# Fitting an antibody to translation initiation factor IF-1

This site on *Streptococcus thermophilus* translation initiation factor IF-1 poses a mixed chemical problem. Acidic side chains that favor water lie beside hydrophobic ones that favor burial, and a binder must accommodate both.

Target sequence: MAKEDVIEIEGKVVETMPNAMFTVELENGHQILATVSGKIRKNYIRILVGDRVTVEMSPYDLTRGRITYRFK

Starting antibody Fv: VH: EVQLVESGGGLVQPGGSLRLSCAASGFTFSKAKMNWVRQAPGKGLEWVGQIWYKKSGYTTHYAESVKGRFTISRDDSKNSLYLQMNSLKTEDTAVYYCARLDLFGSTNVYWGQGTTVTVSS VL: DIVMTQTPLSLSVTPGQPASISCKSSQSLLAIDGKSFLNWVLQKPGQSPQRLIYEASNRASGVPDRFSGSGSGTDFTLKISRVEAEDVGVYYCMQSKGLPTFGQGTKLEIK

In silico complex, binder last:
């Protein structure tokens, strides 16, 4: 998958899970399973329930994503 | 209520170009991912491509059969979706539908009435 | 691509009798919230496709309750409890978990 094909979608963290996994609720109410990007991990950014985030998603599987940004 | 109205179809020779338009109403177009779907005579439905909304960067995706020849665009101020078709082939002959094929929320699938493209010598 | 397989490809039904159409996907369409990204559409003769069922089991507005959808994950069924003349057409399942793909269609005719 080329990087240009990926989609950014905003959401809210609703559950933290083992192994730095998260349930993220998208604006429409659908929930996806998300990992964190290396940038998030490398910068020690904590992701907590209630945080608003940007999730990078593949157009080939809209049930999973990767958190790339945490809003204030 | 929801309406999707396609236009711009016609007869064109192989190698030619054609631009389709779709006028949308009855929903917030600027927040919707939009699709083109086609149906060759006597055949089933075939997805052609999609365009995401502004907040997702207007990202586009295409079926392999049309990549590099077709370009999807939108104008949110006009509630309009477009399909630029270049280097047309006879196998592109179909009825072309503008469609909302939402994954998210309670919104259903919505289809236009279609516009016919015939690619023939 | 996610391959959608419908069976049967055609049905001939006596009016008032039930009909059942199967749709299987090559990958699970299940999200973690329990919803399946499976839709059913109907294309009546000479018309564009129209919505019937979304999220596997929810009827679209205006769809009679004789239509019901069921299933989860990879196996889905559309049922019509009592087929009427206006139900003739081609039924498609469609997934939107990834880039949209359609089943082959099931043509429903009245005997």
């Amino acid at each position: 998958m080329a990087k240009e094909d990926v989609i950014e979608i905003e959401g809210k963290v609703v559950e933290t899970m083992p192994n730095a996994m998260f349930t993220v609720e998208l604006e429409n109410g659908h929930q996806i399973l998300a990992t964190v990007s290396g940038k998030i991990r490398k910068n020690y950014i904590r992701i907590l329930v209630g945080d608003r985030v940007t999730v990078e998603m593949s157009p080939y599987d809209l049930t999973r994503g990767r958190i790339t940004y945490r809003f204030k | 209520e929801v309406q999707l109205v396609e236009s711009g179809g016609g007869l064109v020779q192989p190698g030619g170009s054609l631009r389709l338009s779709c006028a949308a109403s009855g929903f917030t177009f600027s927040k919707a991912k939009m699709n083109w779907v086609r149906q060759a005579p006597g055949k089933g439905l075939e997805w052609v491509g999609q365009i995401w909304y502004k907040k997702s960067g207007y990202t586009t995706h295409y079926a392999e059969s049309v990549k590099g020849r077709f370009t999807i665009s939108r104008d949110d101020s006009k509630n309009s979706l477009y399909l630029q078709m270049n280097s047309l082939k006879t196998e592109d002959t179909a009825v072309y539908y503008c469609a909302r094929l939402d994954l998210f929320g309670s919104t259903n699938v919505y289809w236009g009435q279609g516009t016919t493209v015939t690619v023939s010598s | 691509d996610i391959v959608m397989t419908q069976t049967p490809l055609s049905l001939s039904v006596t009016p008032g009798q039930p009909a059942s159409i199967s749709c299987k996907s090559s990958q699970s369409l299940l999200a973690i919230d329990g919803k399946s990204f499976l839709n059913w559409v109907l294309q009546k003769p000479g018309q564009s496709p129209q919505r019937l069922i979304y999220e596997a089991s929810n009827r679209a507005s205006g769809v009679p309750d004789r239509f019901s959808g069921s299933g989860s994950g990879t196996d889905f069924t559309l049922k019509i409890s009592r087929v009427e003349a206006e139900d003739v057409g081609v039924y498609y399942c469609m997934q939107s978990k990834g880039l949209p793909t359609f089943g082959q269609g099931t043509k429903l005719e009245i005997k």

All structures and outcomes here come from computational prediction, with nothing measured in a laboratory. Numbering is sequential along each chain, and residues without a heavy-chain or light-chain label belong to the target. Each design modifies the best so far, called the incumbent, and is compared with it.

## Leucine in place of light-chain Phe37, phenylalanine in place of light-chain Leu99

How does this exchange of hydrophobic side chains fare?

Prediction: It is far inferior by the score. In the incumbent, light-chain Phe37 rests against target His30 and Thr63, and light-chain Leu99 against Pro59 and Tyr60. The variant cannot be placed reliably, leaving the cause unclear.

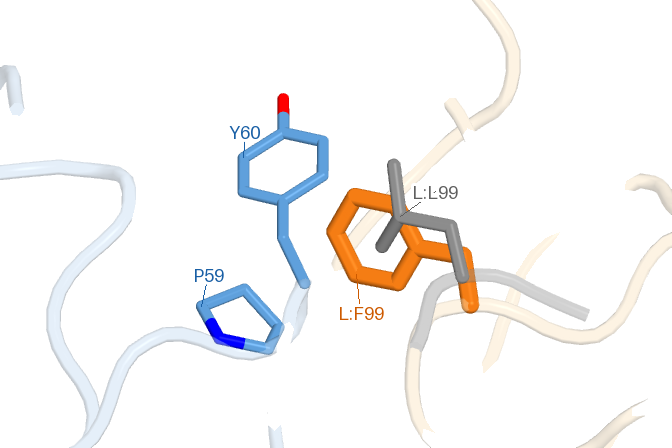
Phenylalanine (new, orange) in place of light-chain Leu99 (old, gray), with target Pro59 and Tyr60 (blue). Here and below, any dashes link polar atoms that lie close in one sampled model; the description keeps to bonds found in a majority of the models.

## Glycine in place of heavy-chain Tyr58, serine in place of light-chain Gly98

What happens when CDR-H2 gains a glycine and CDR-L3 loses one?

Prediction: The pair is predicted to strengthen binding and is carried forward. Light-chain Ser98 packs against Tyr60 and hydrogen-bonds to its backbone, where glycine only grazed the loop. Heavy-chain position 58 makes no stable contact either way, so serine is the likelier contributor, though it is not tested alone.

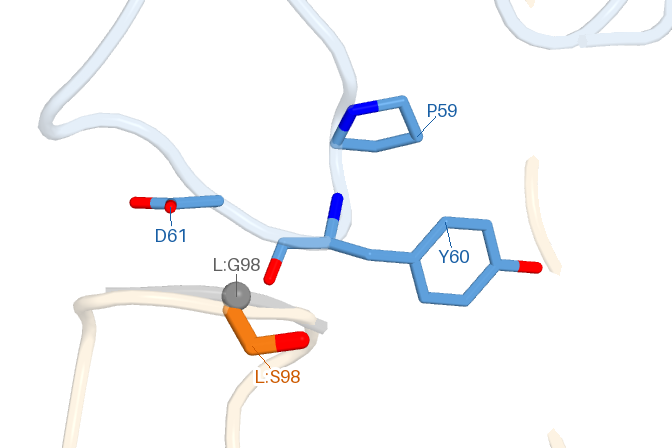
Serine in place of light-chain Gly98, with target Pro59, Tyr60 and Asp61.

## Leucine in place of heavy-chain Ser56, serine in place of light-chain Asp33, valine in place of light-chain Ser98

How do these polar positions respond?

Prediction: The design comes out far behind, with no dependable pose. The replaced residues hydrogen-bond to the backbones of Glu8, Gln31 and Tyr60, respectively. Leucine and valine side chains cannot form such bonds, which may contribute.

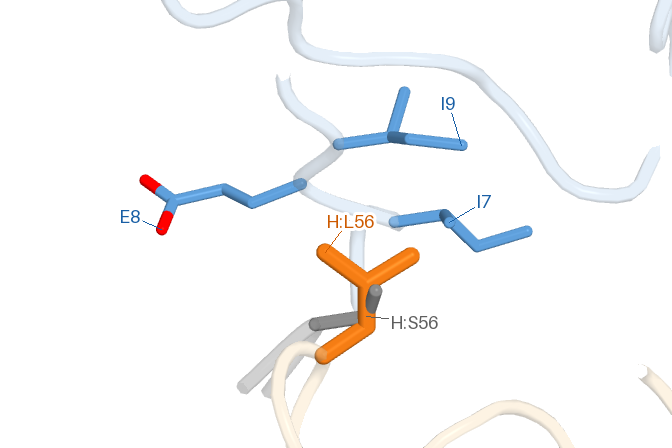
Leucine in place of heavy-chain Ser56, with target Ile7, Glu8 and Ile9.

## Glutamate in place of heavy-chain Leu101, valine in place of heavy-chain Leu103

What does a less hydrophobic CDR-H3 do?

Prediction: Superior by the score, it becomes the incumbent. Neither leucine held a steady target contact; glutamate makes none either, and valine only brushes Asn28. Nearby, heavy-chain Phe104 gains packing against Met57, but the contacts do not clearly explain the improvement.

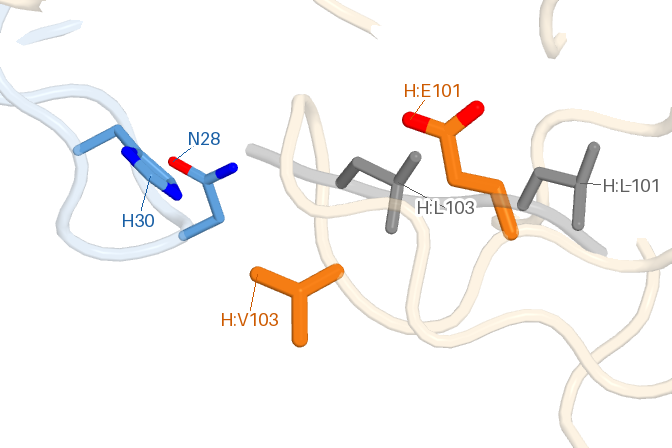
Valine and glutamate in place of heavy-chain Leu103 and Leu101, with target Asn28 and His30.

## Asparagine in place of heavy-chain Ser56, leucine in place of heavy-chain Phe104

What follows from adding an amide and removing a ring?

Prediction: Binding is expected to weaken. Asparagine still bonds to the Glu8 backbone. Leucine keeps the ring's contacts with Leu26 and Leu62 and reaches His30, but no longer packs against Asn28 or Met57. It may fill this patch less well.

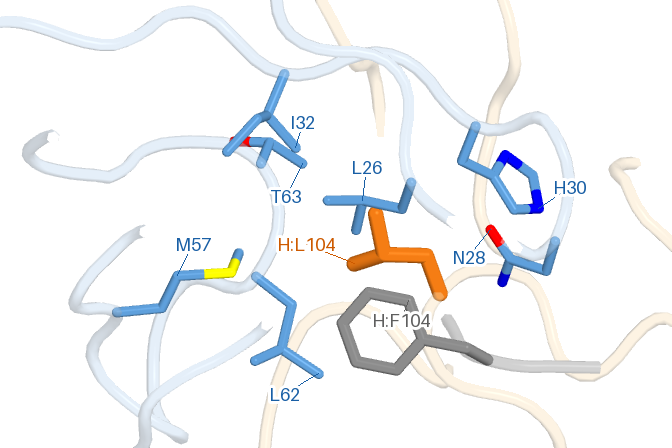
Leucine in place of heavy-chain Phe104, with target residues including Leu26, Asn28, His30, Met57 and Leu62.

## Lysine in place of heavy-chain Gly57, aspartate in place of heavy-chain Val109, threonine in place of light-chain Ser96

Do these added charges help or hurt?

Prediction: The design comes out ahead, and all three replacements stay. Lysine forms a salt bridge with Glu8, while heavy-chain Lys55 gains one with Glu10 and heavy-chain Tyr53 hydrogen-bonds to Glu27. Aspartate has no lasting target contact, and threonine, like serine, just skims Leu62. Charge pairing plausibly helps, although no replacement is isolated.

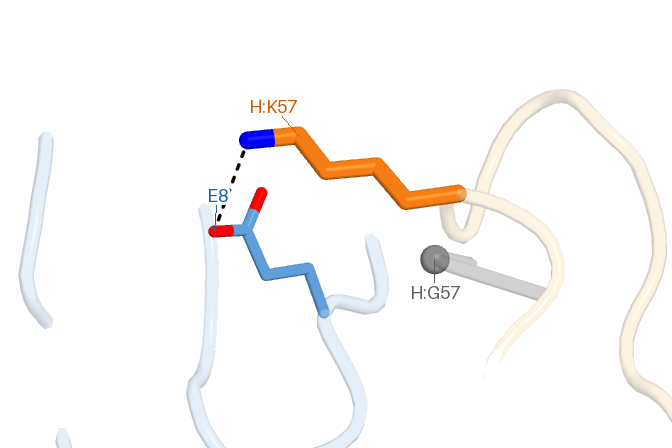
Lysine in place of heavy-chain Gly57, with target Glu8.

## Histidine in place of heavy-chain Lys57, leucine in place of light-chain Ile32

How do these related side chains compare?

Prediction: They are predicted to weaken binding greatly. Histidine, mostly uncharged at neutral pH, loses the Glu8 salt bridge. Isoleucine lay along target Gln31, Ile32 and Leu33, whereas the differently branched leucine only grazes Leu33 and Arg64. Either loss could matter.

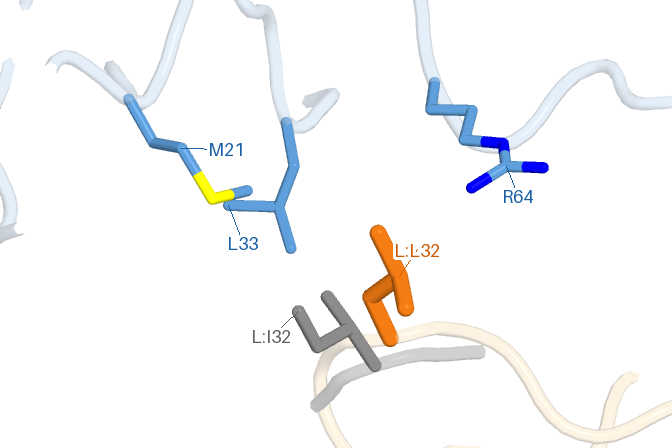
Leucine in place of light-chain Ile32, with target Met21, Leu33 and Arg64, the old binder overlaid on the new pose.

## Arginine in place of heavy-chain Tyr53, histidine in place of light-chain Ile32, serine in place of light-chain Asp33

What comes of altering CDR-H2 and CDR-L1 together?

Prediction: The result is inferior by the score. Arginine turns the Glu27 hydrogen bond into a salt bridge, and histidine reaches Met17 and Thr23. However, packing against Gln31 and the bond to its backbone disappear, perhaps outweighing those gains.

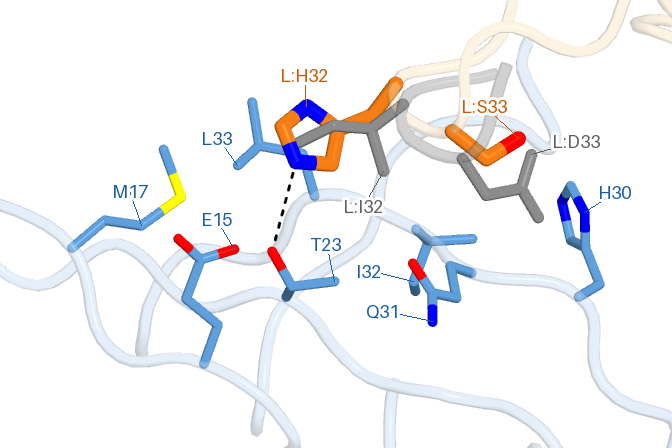
Histidine and serine in place of light-chain Ile32 and Asp33, with target residues including Met17, Thr23, Gln31 and Leu33.

## Tyrosine in place of heavy-chain Ser56, asparagine in place of heavy-chain Phe104

What if CDR-H2 gains a ring and CDR-H3 loses one?

Prediction: Modelled binding weakens sharply. Tyrosine trades serine's Glu8 backbone bond for packing against Glu10. Asparagine keeps none of phenylalanine's contacts with Ile9, Leu26, Glu27 and Asn28. The antibody shifts, suggesting that the original residues help seat it.

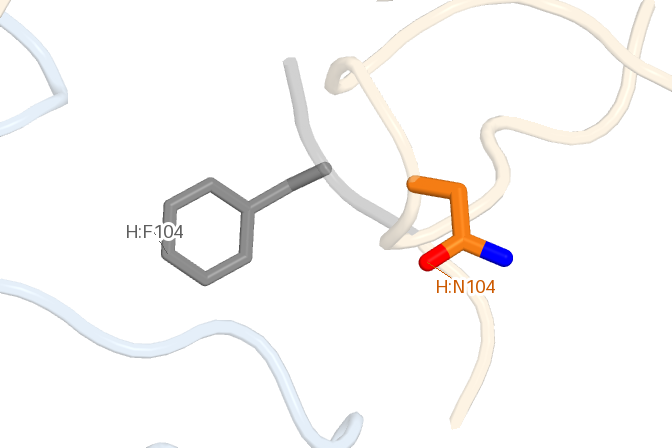
Asparagine in place of heavy-chain Phe104, the old binder overlaid on the new pose.

## Glutamine in place of both heavy-chain Phe104 and light-chain Lys97

How does glutamine serve at these positions?

Prediction: This design falls behind the incumbent. Light-chain Gln97 keeps the backbone bond with Leu62 and hydrogen-bonds to Asp61, where lysine packed. Heavy-chain Gln104 loses steady contact, consistent with an amide suiting Ile9 and Leu26 poorly.

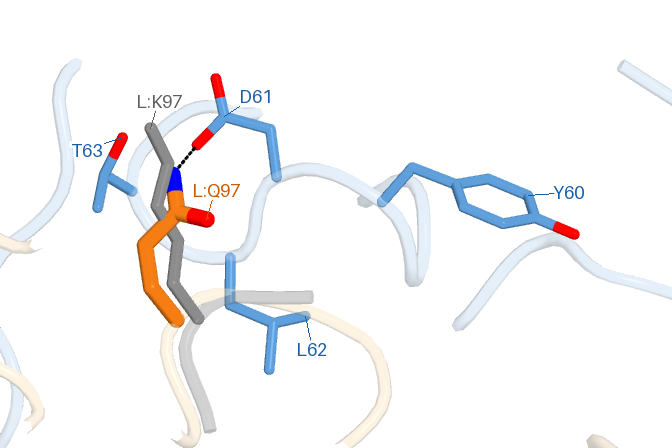
Glutamine in place of light-chain Lys97, with target Tyr60, Asp61, Leu62 and Thr63.

## Aspartate in place of heavy-chain Trp52, tryptophan in place of heavy-chain Thr59, valine in place of light-chain Leu99

What does redistributing bulk do?

Prediction: A large weakening of binding is predicted, and no reliable pose emerges. In the incumbent, heavy-chain Trp52 covers Ile7 and Ile9, heavy-chain Thr59 bonds to the Val6 backbone, and light-chain Leu99 meets Pro59 and Tyr60. Aspartate may be ill suited to hydrophobic residues flanked by acids.

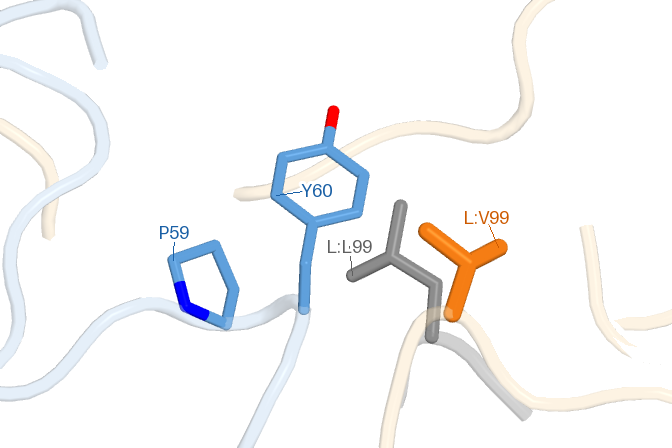
Valine in place of light-chain Leu99, overlaid on the earlier pose with target Pro59 and Tyr60.

## Histidine in place of heavy-chain Val103, asparagine in place of heavy-chain Phe104, phenylalanine in place of light-chain Ser98

How do CDR-H3 and CDR-L3 take these replacements?

Prediction: The design trails by a wide margin. It removes the valine against Asn28, the ring against Ile9 and Leu26, and the hydroxyl bonded to Tyr60. Without a trustworthy pose, its new contacts are unknown.

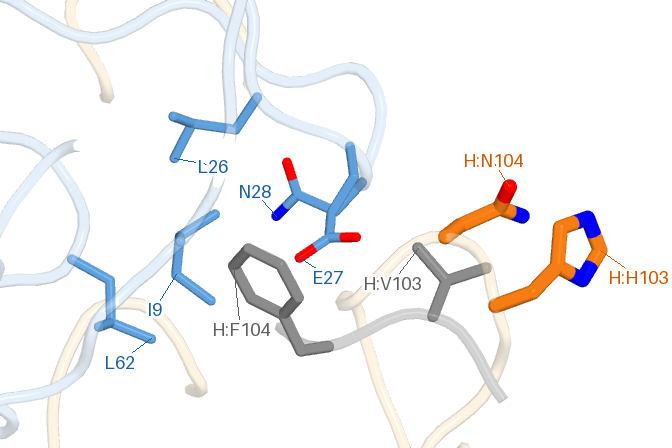
Histidine and asparagine in place of heavy-chain Val103 and Phe104, overlaid on the earlier pose with target Ile9, Leu26, Glu27, Asn28 and Leu62.

## Asparagine in place of heavy-chain Lys55, threonine in place of heavy-chain Phe104, leucine in place of light-chain Ile32

Where does this combination rank?

Prediction: It is greatly inferior by the score. Asparagine loses the Glu10 salt bridge, threonine leaves phenylalanine's patch, and leucine meets Leu33 and Arg64 while releasing Gln31. The pose also moves, so the causes are hard to separate.

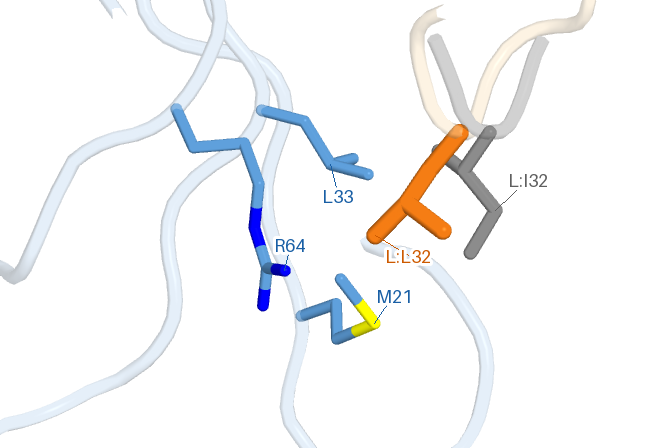
Leucine in place of light-chain Ile32, with target Met21, Leu33 and Arg64, the old binder overlaid on the new pose.

## Glutamine in place of light-chain Phe37, tyrosine in place of light-chain Ser98

What if aromatic bulk moves from CDR-L1 to CDR-L3?

Prediction: The variant comes out far behind, and its placement is uncertain. Phenylalanine covered His30, Leu62 and Thr63, and serine bonded to the Tyr60 backbone. Valine, phenylalanine and tyrosine at light-chain position 98 all accompany large losses, hinting at limited room.

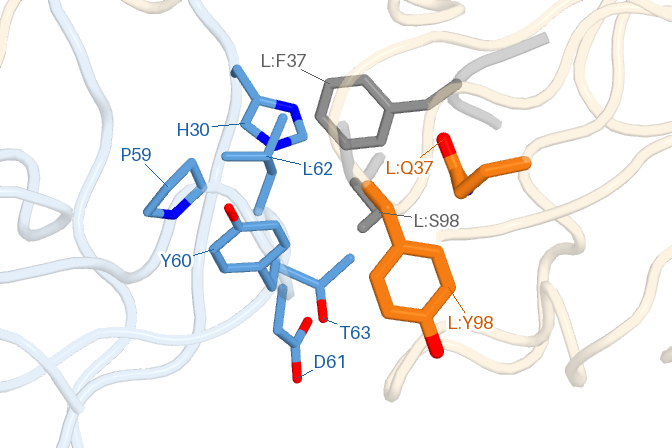
Glutamine and tyrosine in place of light-chain Phe37 and Ser98, with target His30 and Pro59 through Thr63.

## Proline in place of heavy-chain Tyr53, leucine in place of heavy-chain Phe104, glycine in place of light-chain Ser98

How do these smaller residues perform?

Prediction: Together they are predicted to weaken binding. Proline loses the Glu27 hydrogen bond, and glycine the one to Tyr60. Leucine retains a backbone bond to Asn28 but lacks the ring's packing. Each loss may contribute.

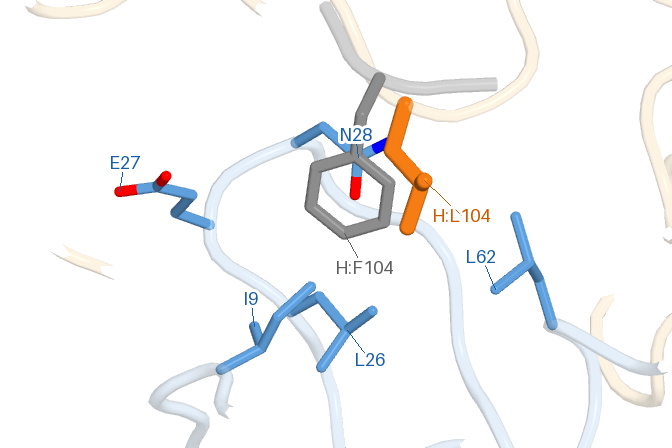
Leucine in place of heavy-chain Phe104, with target Ile9, Leu26, Glu27, Asn28 and Leu62.

## Leucine in place of heavy-chain Phe104, isoleucine in place of light-chain Thr96, glycine in place of light-chain Ser98

Does this set come out ahead or behind?

Prediction: It comes out behind. Isoleucine, like threonine, scarcely reaches Leu62. Leucine packs only against Asn28, and glycine again forfeits the Tyr60 bond. These two replacements, shared with the previous design, are the likelier causes.

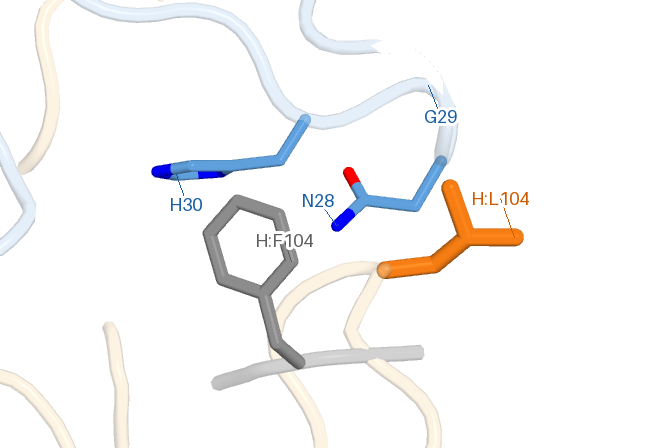
Leucine in place of heavy-chain Phe104, with target Asn28, Gly29 and His30, the old binder overlaid on the new pose.

## The best design and what the target favors

The final incumbent is far superior to the start by the score. It carries the new heavy-chain residues Lys57, Gly58, Glu101, Val103 and Asp109, and the new light-chain residues Thr96 and Ser98.

Final sequence: VH: EVQLVESGGGLVQPGGSLRLSCAASGFTFSKAKMNWVRQAPGKGLEWVGQIWYKKSKGTTHYAESVKGRFTISRDDSKNSLYLQMNSLKTEDTAVYYCAREDVFGSTNDYWGQGTTVTVSS VL: DIVMTQTPLSLSVTPGQPASISCKSSQSLLAIDGKSFLNWVLQKPGQSPQRLIYEASNRASGVPDRFSGSGSGTDFTLKISRVEAEDVGVYYCMQTKSLPTFGQGTKLEIK

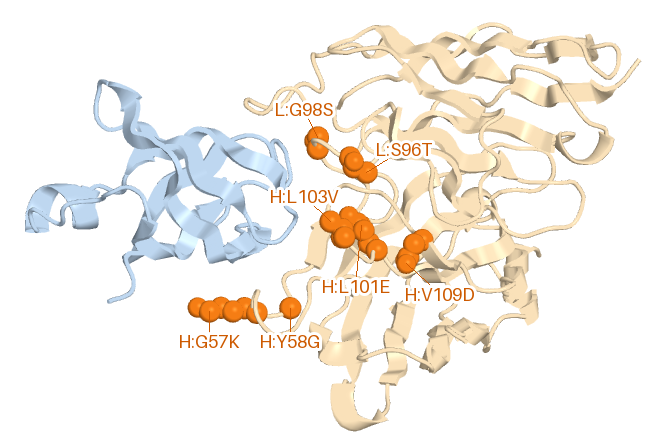
The final complex, with the target pale blue, the binder pale orange and changed side chains as orange spheres.

Because replacements come in groups, preferences at single positions are inferences. The predictions favor aromatic cover for the hydrophobic patches: heavy-chain Trp52 on Ile7 and Ile9, heavy-chain Phe104 on Ile9 and Leu26, and light-chain Phe37 around His30 and Leu62. Aliphatic light-chain Ile32 and light-chain Leu99 extend this packing.

For the acidic surface, they favor heavy-chain Lys55 and Lys57 opposite target Glu10 and Glu8, with heavy-chain Tyr53 bonding to Glu27. Small polar residues suit the exposed backbone: heavy-chain Ser56 at Glu8, light-chain Asp33 at Gln31 and light-chain Ser98 at Tyr60.

The predictions disfavor designs that trade those aromatic rings for smaller or polar side chains, neutralize the lysines, reshape light-chain Ile32, or put glycine or a bulkier residue in place of light-chain Ser98.